Biochemist: The target is a surface antigen domain-containing protein from Rhodobacterales: MKKFLSACAIMAVVSGAADAKSLSRILAETGLNSEDFDLMGQYAAGLYDRGTPKVGAVAQWSNNNSGAAGTVTLDAVNGNCVSIRHEATAGGKDKPVLIHTRRCKNADGIWVLQP

The starting binder is an 83-residue minibinder: MSLEEAIEAYKKNPEKVLAGLPFTPKQEMEFIFLVPLIRKALKSGEKSLEEAEKLMEEVKENDPGKGAEIFKNAYALVVAQLQ

The two are predicted to dock like this:
């Protein structure tokens, strides 16, 4: 049986009044913009998609346009899986957003994001 | 695939669904950062499947590229995890 979930909570958290509901607008709550996400993705992929992933590998990125910066760290290798830690600080903010992810290499050699 | 179908797919085999997504590294980061926002919203309240589908249509109208697909997948994954 599905629970009724409050749509207002999402709208109140991620949308401004009368603003268009776009992915960029919803993600704006983080203070990070599209270019920041592009940098994050590129630097994270560089830690595991070439050669043998190594625990402790770190990549740093910065975006002079937005003032955002961060690190991505490969903080664990377990079999065919790696754990990646993101620390990202949006321009004008002093508290980072912290995100952990895990990826596992499948039989086809593709790194698949894990739930 | 409908939102309801996506939720069921994530319940059955989330790794298979994620493996099939054609996301660029940027889109994957958008997905990753969207998941905790959705989780926070859903844990603080209740939302019907119909309300989620309405929100997804609004996202599609305002972001006709991959935005709606990214949002649908993040939402479906979170709902599957909470059920």
């Amino acid at each position: 049986m599905k629970k009724f979930l409050s749509a207002c909570a999402i709208m109140a958290v991620v949308s401004g009044a009368a603003d268009a509901k776009s992915l960029s607008r919803i993600l704006a709550e983080t203070g990070l913009n599209s270019e920041d996400f592009d940098l994050m993705g590129q630097y994270a992929a560089g830690l595991y998609d070439r050669g043998t992933p190594k625990v402790g590998a770190v990549a740093q990125w910065s975006n002079n346009n937005s003032g955002a910066a961060g690190t991505v760290t490969l903080d664990a290798v377990n079999g065919n899986c790696v754990s990646i830690r993101h620390e990202a600080t949006a321009g004008g903010k002093d508290k980072p957003v912290l995100i952990h992810t895990r990826r596992c290499k499948n039989a086809d050699g593709i790194w698949v994001l894990q739930p | 695939m409908s939102l309801e179908e996506a939720i069921e797919a994530y319940k059955k085999n989330p790794e298979k669904v994620l493996a099939g997504l054609p996301f660029t590294p940027k889109q994957e980061m958008e997905f990753i950062f969207l998941v905790p926002l959705i989780r926070k919203a859903l844990k603080s309240g209740e939302k019907s499947l119909e309300e989620a589908e309405k929100l997804m249509e609004e996202v599609k109208e305002n972001d006709p590229g991959k935005g709606a697909e990214i949002f649908k997948n993040a939402y479906a994954l979170v709902v599957a995890q909470l059920q």

What does the site look like?

Structural biologist: All structures here are predicted, and the binding verdicts are computed from their interfaces, not measured. The target offers a largely hydrophobic surface, including helical residues L23, L27, F37 and M40 and strand residues V97, I99 and L113. The binder lays helix 3 across it. Binder helix 2 meets the target's C-terminal end, while helices 4 and 5 sit near target A20 to I26.

Biochemist: Taking the start as our reference, how does the binder mutation K26R stack up?

Structural biologist: Roughly level in predicted binding, so lysine stays. On helix 3, K26 hydrogen-bonds to target S34 and lies against F37 and D38. Arginine keeps the positive charge near target D38, but gives up the hydrogen bond and the F37 contact, and the pose shifts.

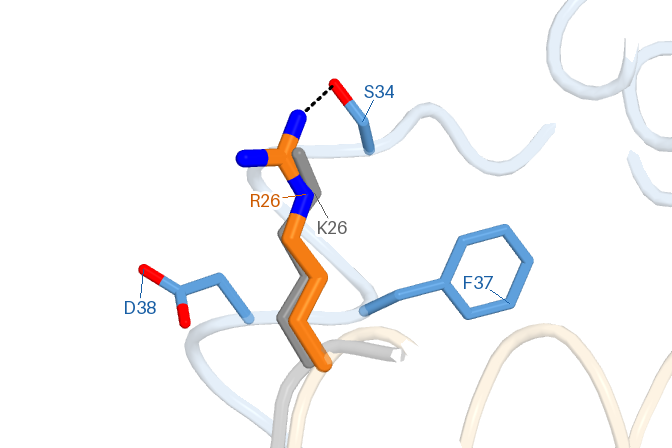
K26R beside target S34, F37 and D38, with the old side chain gray, the new one orange and target residues blue. Dashes in these pictures mark polar contacts in a single prediction; the text follows the consensus of the predictions, so the two can differ.

Biochemist: Does L42V/S48V/G67V cost us any binding?

Structural biologist: Yes, the predicted loss is large, and the binder cannot be placed reliably. In the reference, binder L42 has no consistent partner, loop residue S48 grazes target L5, and G67 grazes target L23. Branched valines might disturb binder helices 3 and 5, but no single mutation can be blamed.

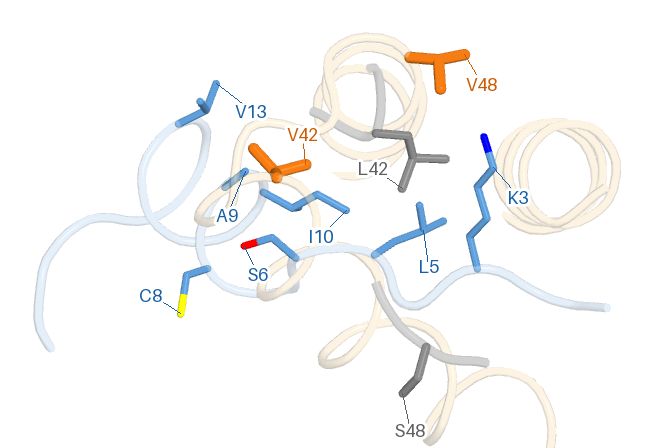
S48V and L42V overlaid on the reference pose, near target L5, S6, A9 and I10.

Biochemist: What is your verdict on E30Q: help, hindrance or neither?

Structural biologist: Neither, by prediction, so E30 remains. Both side chains reach from helix 3 to target L23, L27 and F37, suggesting that shape matters more than charge here.

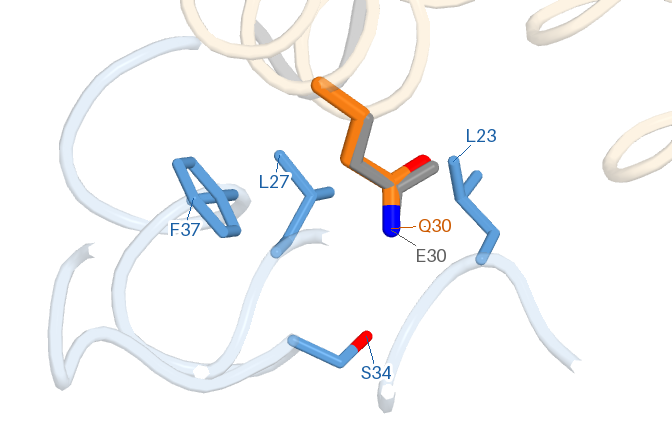
E30Q with target L23, L27, S34 and F37.

Biochemist: Say we introduce A19D. Gain, loss or no real change?

Structural biologist: A predicted gain, and this design becomes the reference. Alanine on helix 2 simply rests against target V112. Aspartate keeps that contact and adds a hydrogen bond to target N106, which a methyl group cannot make. That plausibly explains the benefit.

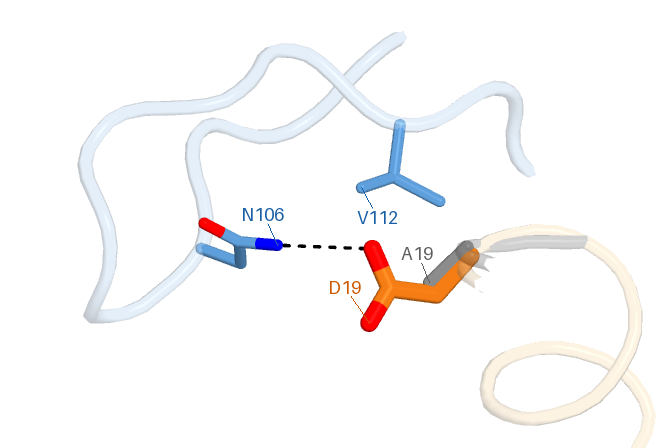
A19D with target N106 and V112.

Biochemist: How does K26H compare with the reference?

Structural biologist: Behind it in predicted binding. Histidine trades the hydrogen bond to target S34 for one to D38 and loses touch with F37, although binder L37 picks up target L27. A shorter, mostly neutral ring may be a poor substitute for lysine beside an acidic residue.

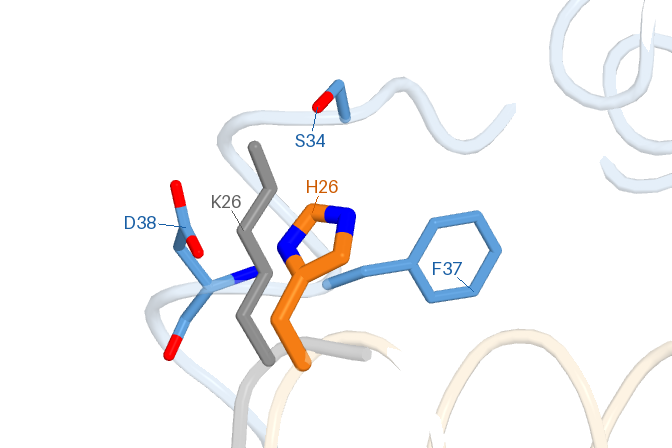
K26H with target S34, F37 and D38.

Biochemist: Is there a binding cost to F33V?

Structural biologist: Yes, a large one is predicted. From helix 3, F33 reaches target L32, F37, M40, V97 and I99, bridging helix and strand. Valine touches only target L27 and F37, probably leaving that hydrophobic pocket underfilled. New contacts elsewhere, with target I26 and K21, do not compensate.

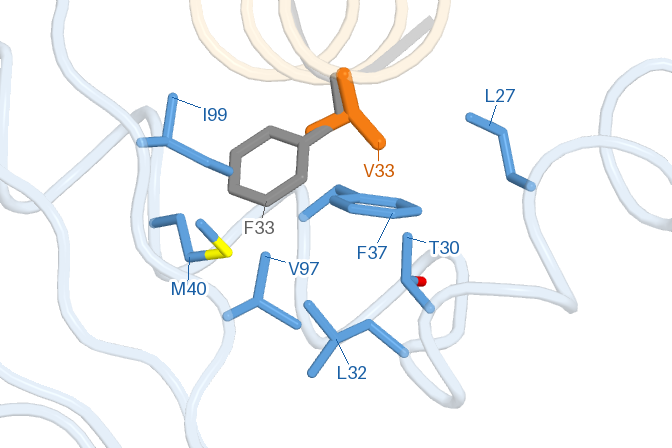
F33V with target L27, L32, F37, M40, V97 and I99.

Biochemist: Is F33I/L34I/D63E a help, a hindrance or neither?

Structural biologist: A major hindrance, as modelled. Binder I33 misses target L32 and V97, while I34 keeps leucine's contacts with target L23 and L27. In a binder loop, E63 adds hydrogen bonds to target S24. Binder P25 and K26 also lose target G41 and F37, respectively. Given F33V, I suspect the missing aromatic ring, though this design does not isolate it.

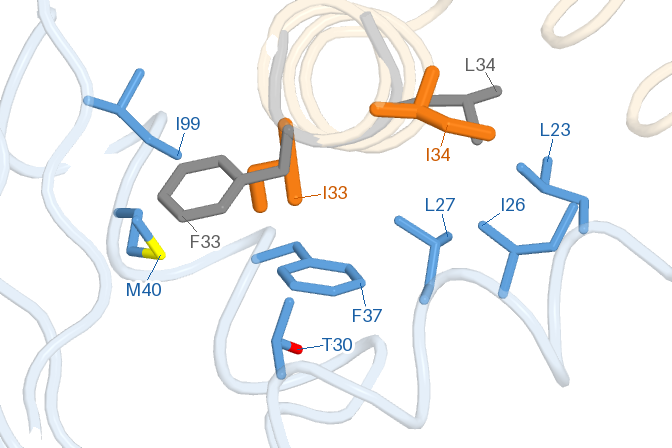
F33I and L34I with target L23, L27, F37, M40 and I99.

Biochemist: Suppose we make E58S. Gain, loss or no change?

Structural biologist: No real change is predicted, so E58 stays. On helix 4, glutamate only brushes target K21, whereas serine hydrogen-bonds to its backbone. Such a bond may do little more than replace one to water.

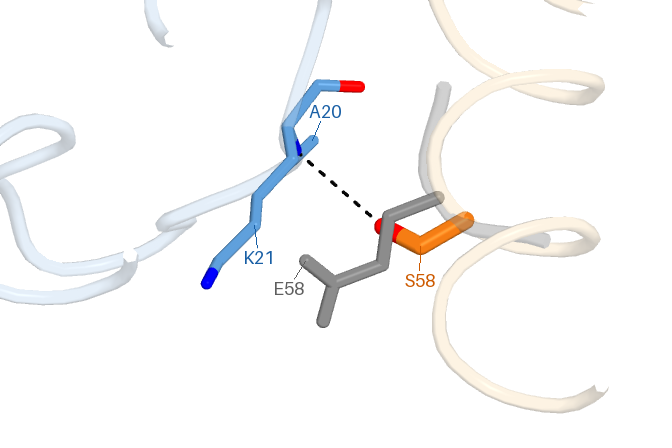
E58S with target A20 and K21.

Biochemist: How does I70F stack up against the reference?

Structural biologist: About level in the predictions, and it is not kept. Either side chain on helix 5 contacts target L23. Binder L37 gains target I26, but the extra bulk brings no evident advantage.

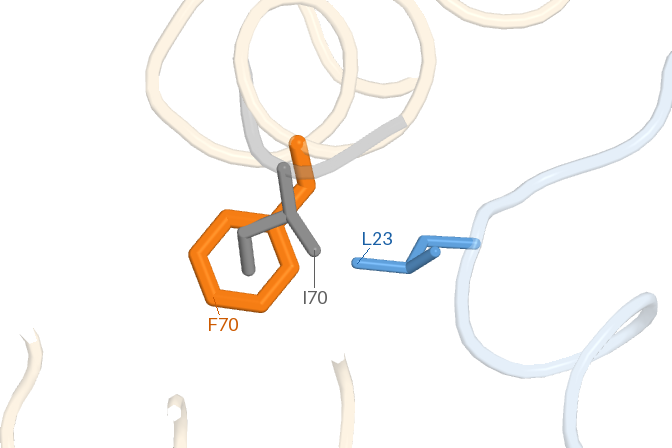
I70F with target L23.

Biochemist: Does L18F cost us anything?

Structural biologist: Yes, predicted binding drops. On helix 2, phenylalanine keeps leucine's contacts with target Q114 and P115 and adds L113. However, binder P14 loses target P115, and binder D19 loses both target V112 and its bond to N106. The larger ring seems to push its neighbours out of place.

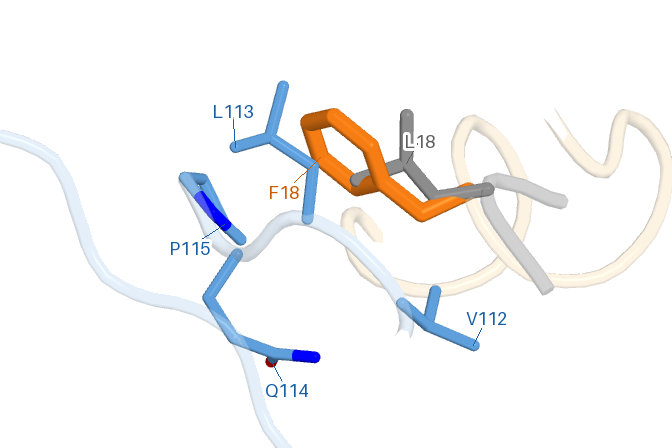
L18F with target V112, L113, Q114 and P115.

Biochemist: Your verdict on E15R/L18M/E28I?

Structural biologist: A severe hindrance by prediction, with no dependable bound arrangement. In the reference, binder E15 and L18 lie against target Q114 and P115, and E28 on helix 3 forms a salt bridge with target R103. Isoleucine cannot make that bridge, but the charge reversal or the methionine could also contribute.

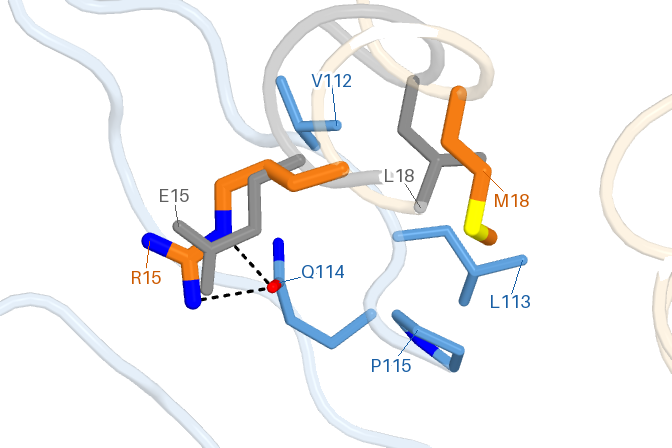
L18M and E15R with target V112, L113, Q114 and P115.

Biochemist: Say we put in P36V. Gain, loss or no real change?

Structural biologist: A computed gain, making this the new reference. Both residues only skim target I99, but neighbouring binder L37 now reaches target L27 and T30. Proline lacks the backbone NH used in helical hydrogen bonding, so replacing it may let helix 3 settle better against the target.

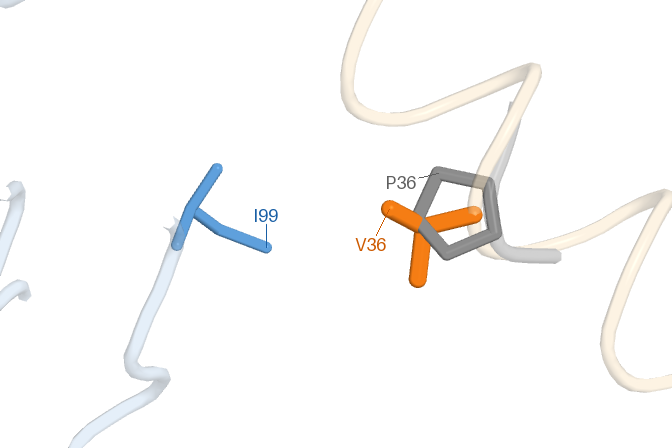
P36V with target I99.

Biochemist: Where does P25L stand against that reference?

Structural biologist: Roughly level, as predicted, so the reference stands. Early in helix 3, proline contacts target G41 and A45, while leucine keeps only G41. The pose shifts: binder V36 settles onto target I99, but binder L37 and L77 lose target L27 and P115, respectively. These changes may offset each other.

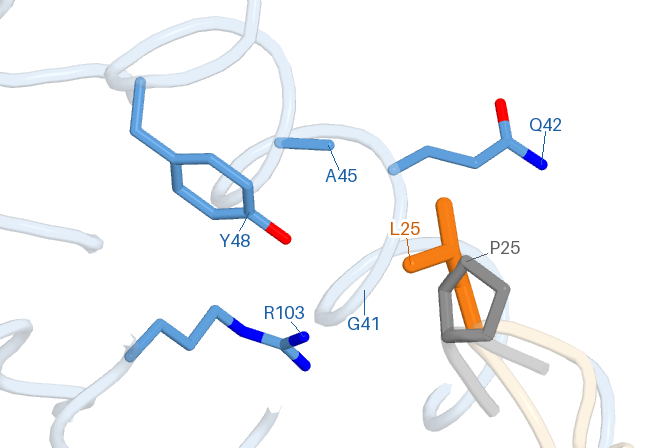
P25L with target G41, Q42, A45 and Y48.

Biochemist: Does D19E/P25L/N62E cost any binding?

Structural biologist: No, it gains predicted binding and becomes the reference. Binder E19 keeps the bond to target N106 and the V112 contact, while binder L25 meets target G41 and Q42. On helix 4, E62 extends from target A20 to K21 and S22, perhaps helped by the lysine's positive charge. Some packing against target S34, L27 and P115 is lost. P25L alone is neutral, which points toward the glutamates or the combination, without singling out one mutation.

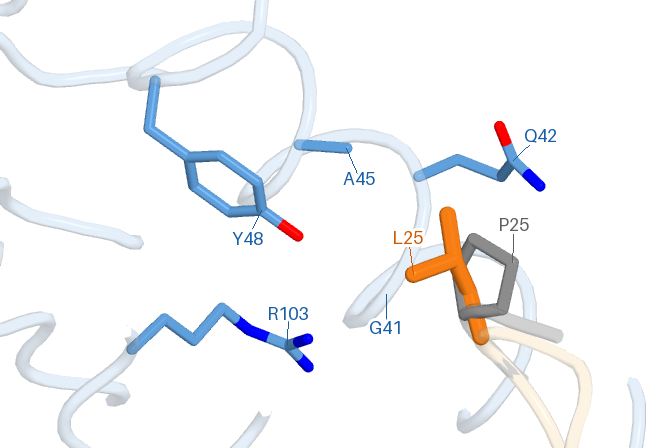
The P25L mutation of this design, with target G41, Q42, A45 and Y48.

Biochemist: Would you call K26L a help, a hindrance or neither?

Structural biologist: A hindrance in the predictions. Leucine touches target S34, F37 and D38, but offers neither a hydrogen bond nor a charge to this partly polar patch, which may account for the drop. Further off, binder L55 and E62 lose target K21 and A20, respectively, while binder E15 gains target Q114.

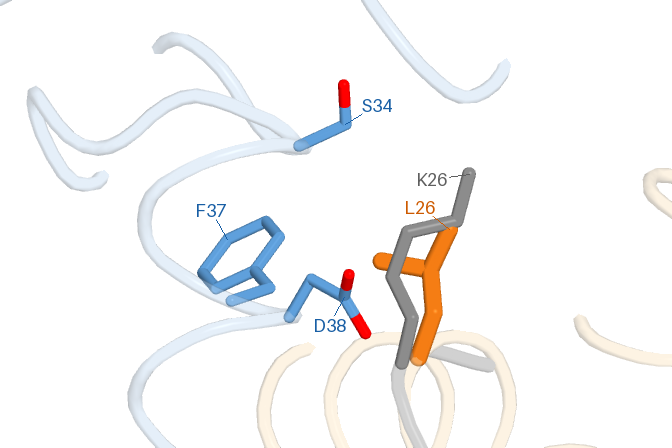
K26L with target S34, F37 and D38.

Biochemist: Suppose we build in L18S/M29Q/L34V. Gain, loss or no change?

Structural biologist: A large predicted loss, leaving the binder's placement uncertain. In the reference, binder L18 covers target Q114 and P115, M29 nestles among target F37, M40, G41 and H86, and L34 meets target L23 and L27. Each replacement is smaller or more polar, so weakened hydrophobic packing is a likely cause, though their effects cannot be separated.

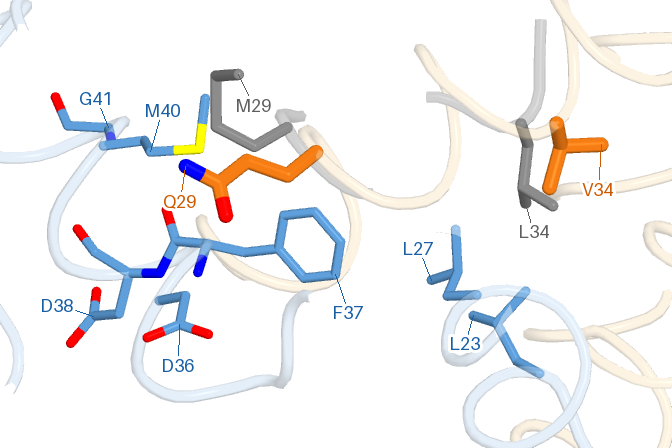
M29Q and L34V overlaid on the reference pose, with target L23, L27, F37, M40 and G41.

Biochemist: How does K26R stack up against the current reference?

Structural biologist: Far behind it in predicted binding. Arginine touches target S34, F37 and D38 without lysine's hydrogen bond to S34, and binder L55 loses target K21. The same mutation drops that bond in the starting design and comes out level, so the contacts do not fully explain this penalty. Its effect appears to depend on the rest of the binder.

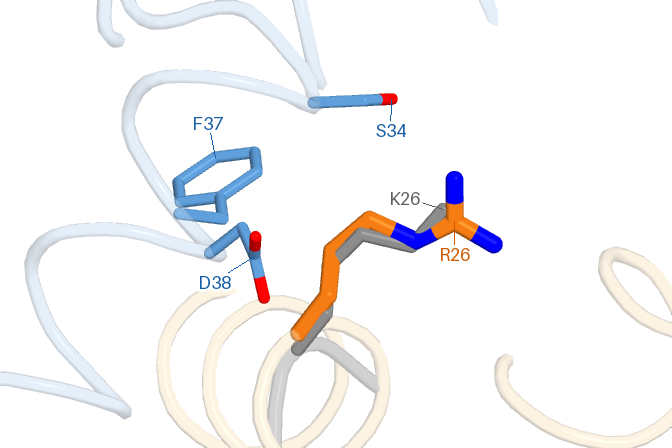
K26R with target S34, F37 and D38.

Biochemist: Which design is best overall?

Structural biologist: The one carrying A19E/P25L/P36V/N62E relative to the start. It is predicted to bind far better, with a confidently modelled interface: MSLEEAIEAYKKNPEKVLEGLPFTLKQEMEFIFLVVLIRKALKSGEKSLEEAEKLMEEVKEEDPGKGAEIFKNAYALVVAQLQ

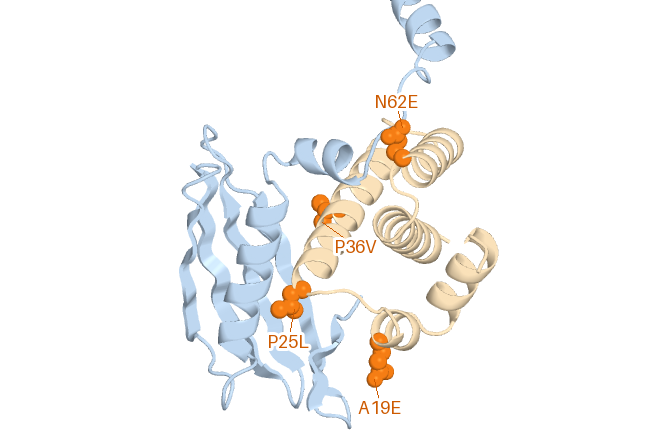
The whole final complex, with the target pale blue, the binder pale orange and side chains that differ from the start as orange spheres.

Biochemist: So what does this target want from a binder?

Structural biologist: The predictions favor a hydrophobic face on binder helix 3, with aromatic F33 reaching between the target's helix and strand, supported by M29, I32 and L34. Valine is preferred to proline at binder position 36, and leucine to phenylalanine at 18.

Around that core, they favor an acidic residue at binder position 19 to hydrogen-bond with target N106, and lysine at 26 beside target S34 and D38. The best design also has binder E28 paired with target R103 and binder E62 near target K21, though neither is tested alone. Single mutations at binder positions 25, 30, 58 and 70 make little predicted difference.

The predictions argue against smaller aliphatic residues at binder position 33 and against replacing K26. They also disfavor, as combinations, stripping hydrophobic bulk from 18, 29 and 34, changing 15 and 18 while removing the E28 salt bridge, and placing valines at 42, 48 and 67, even though those last positions hardly touch the target.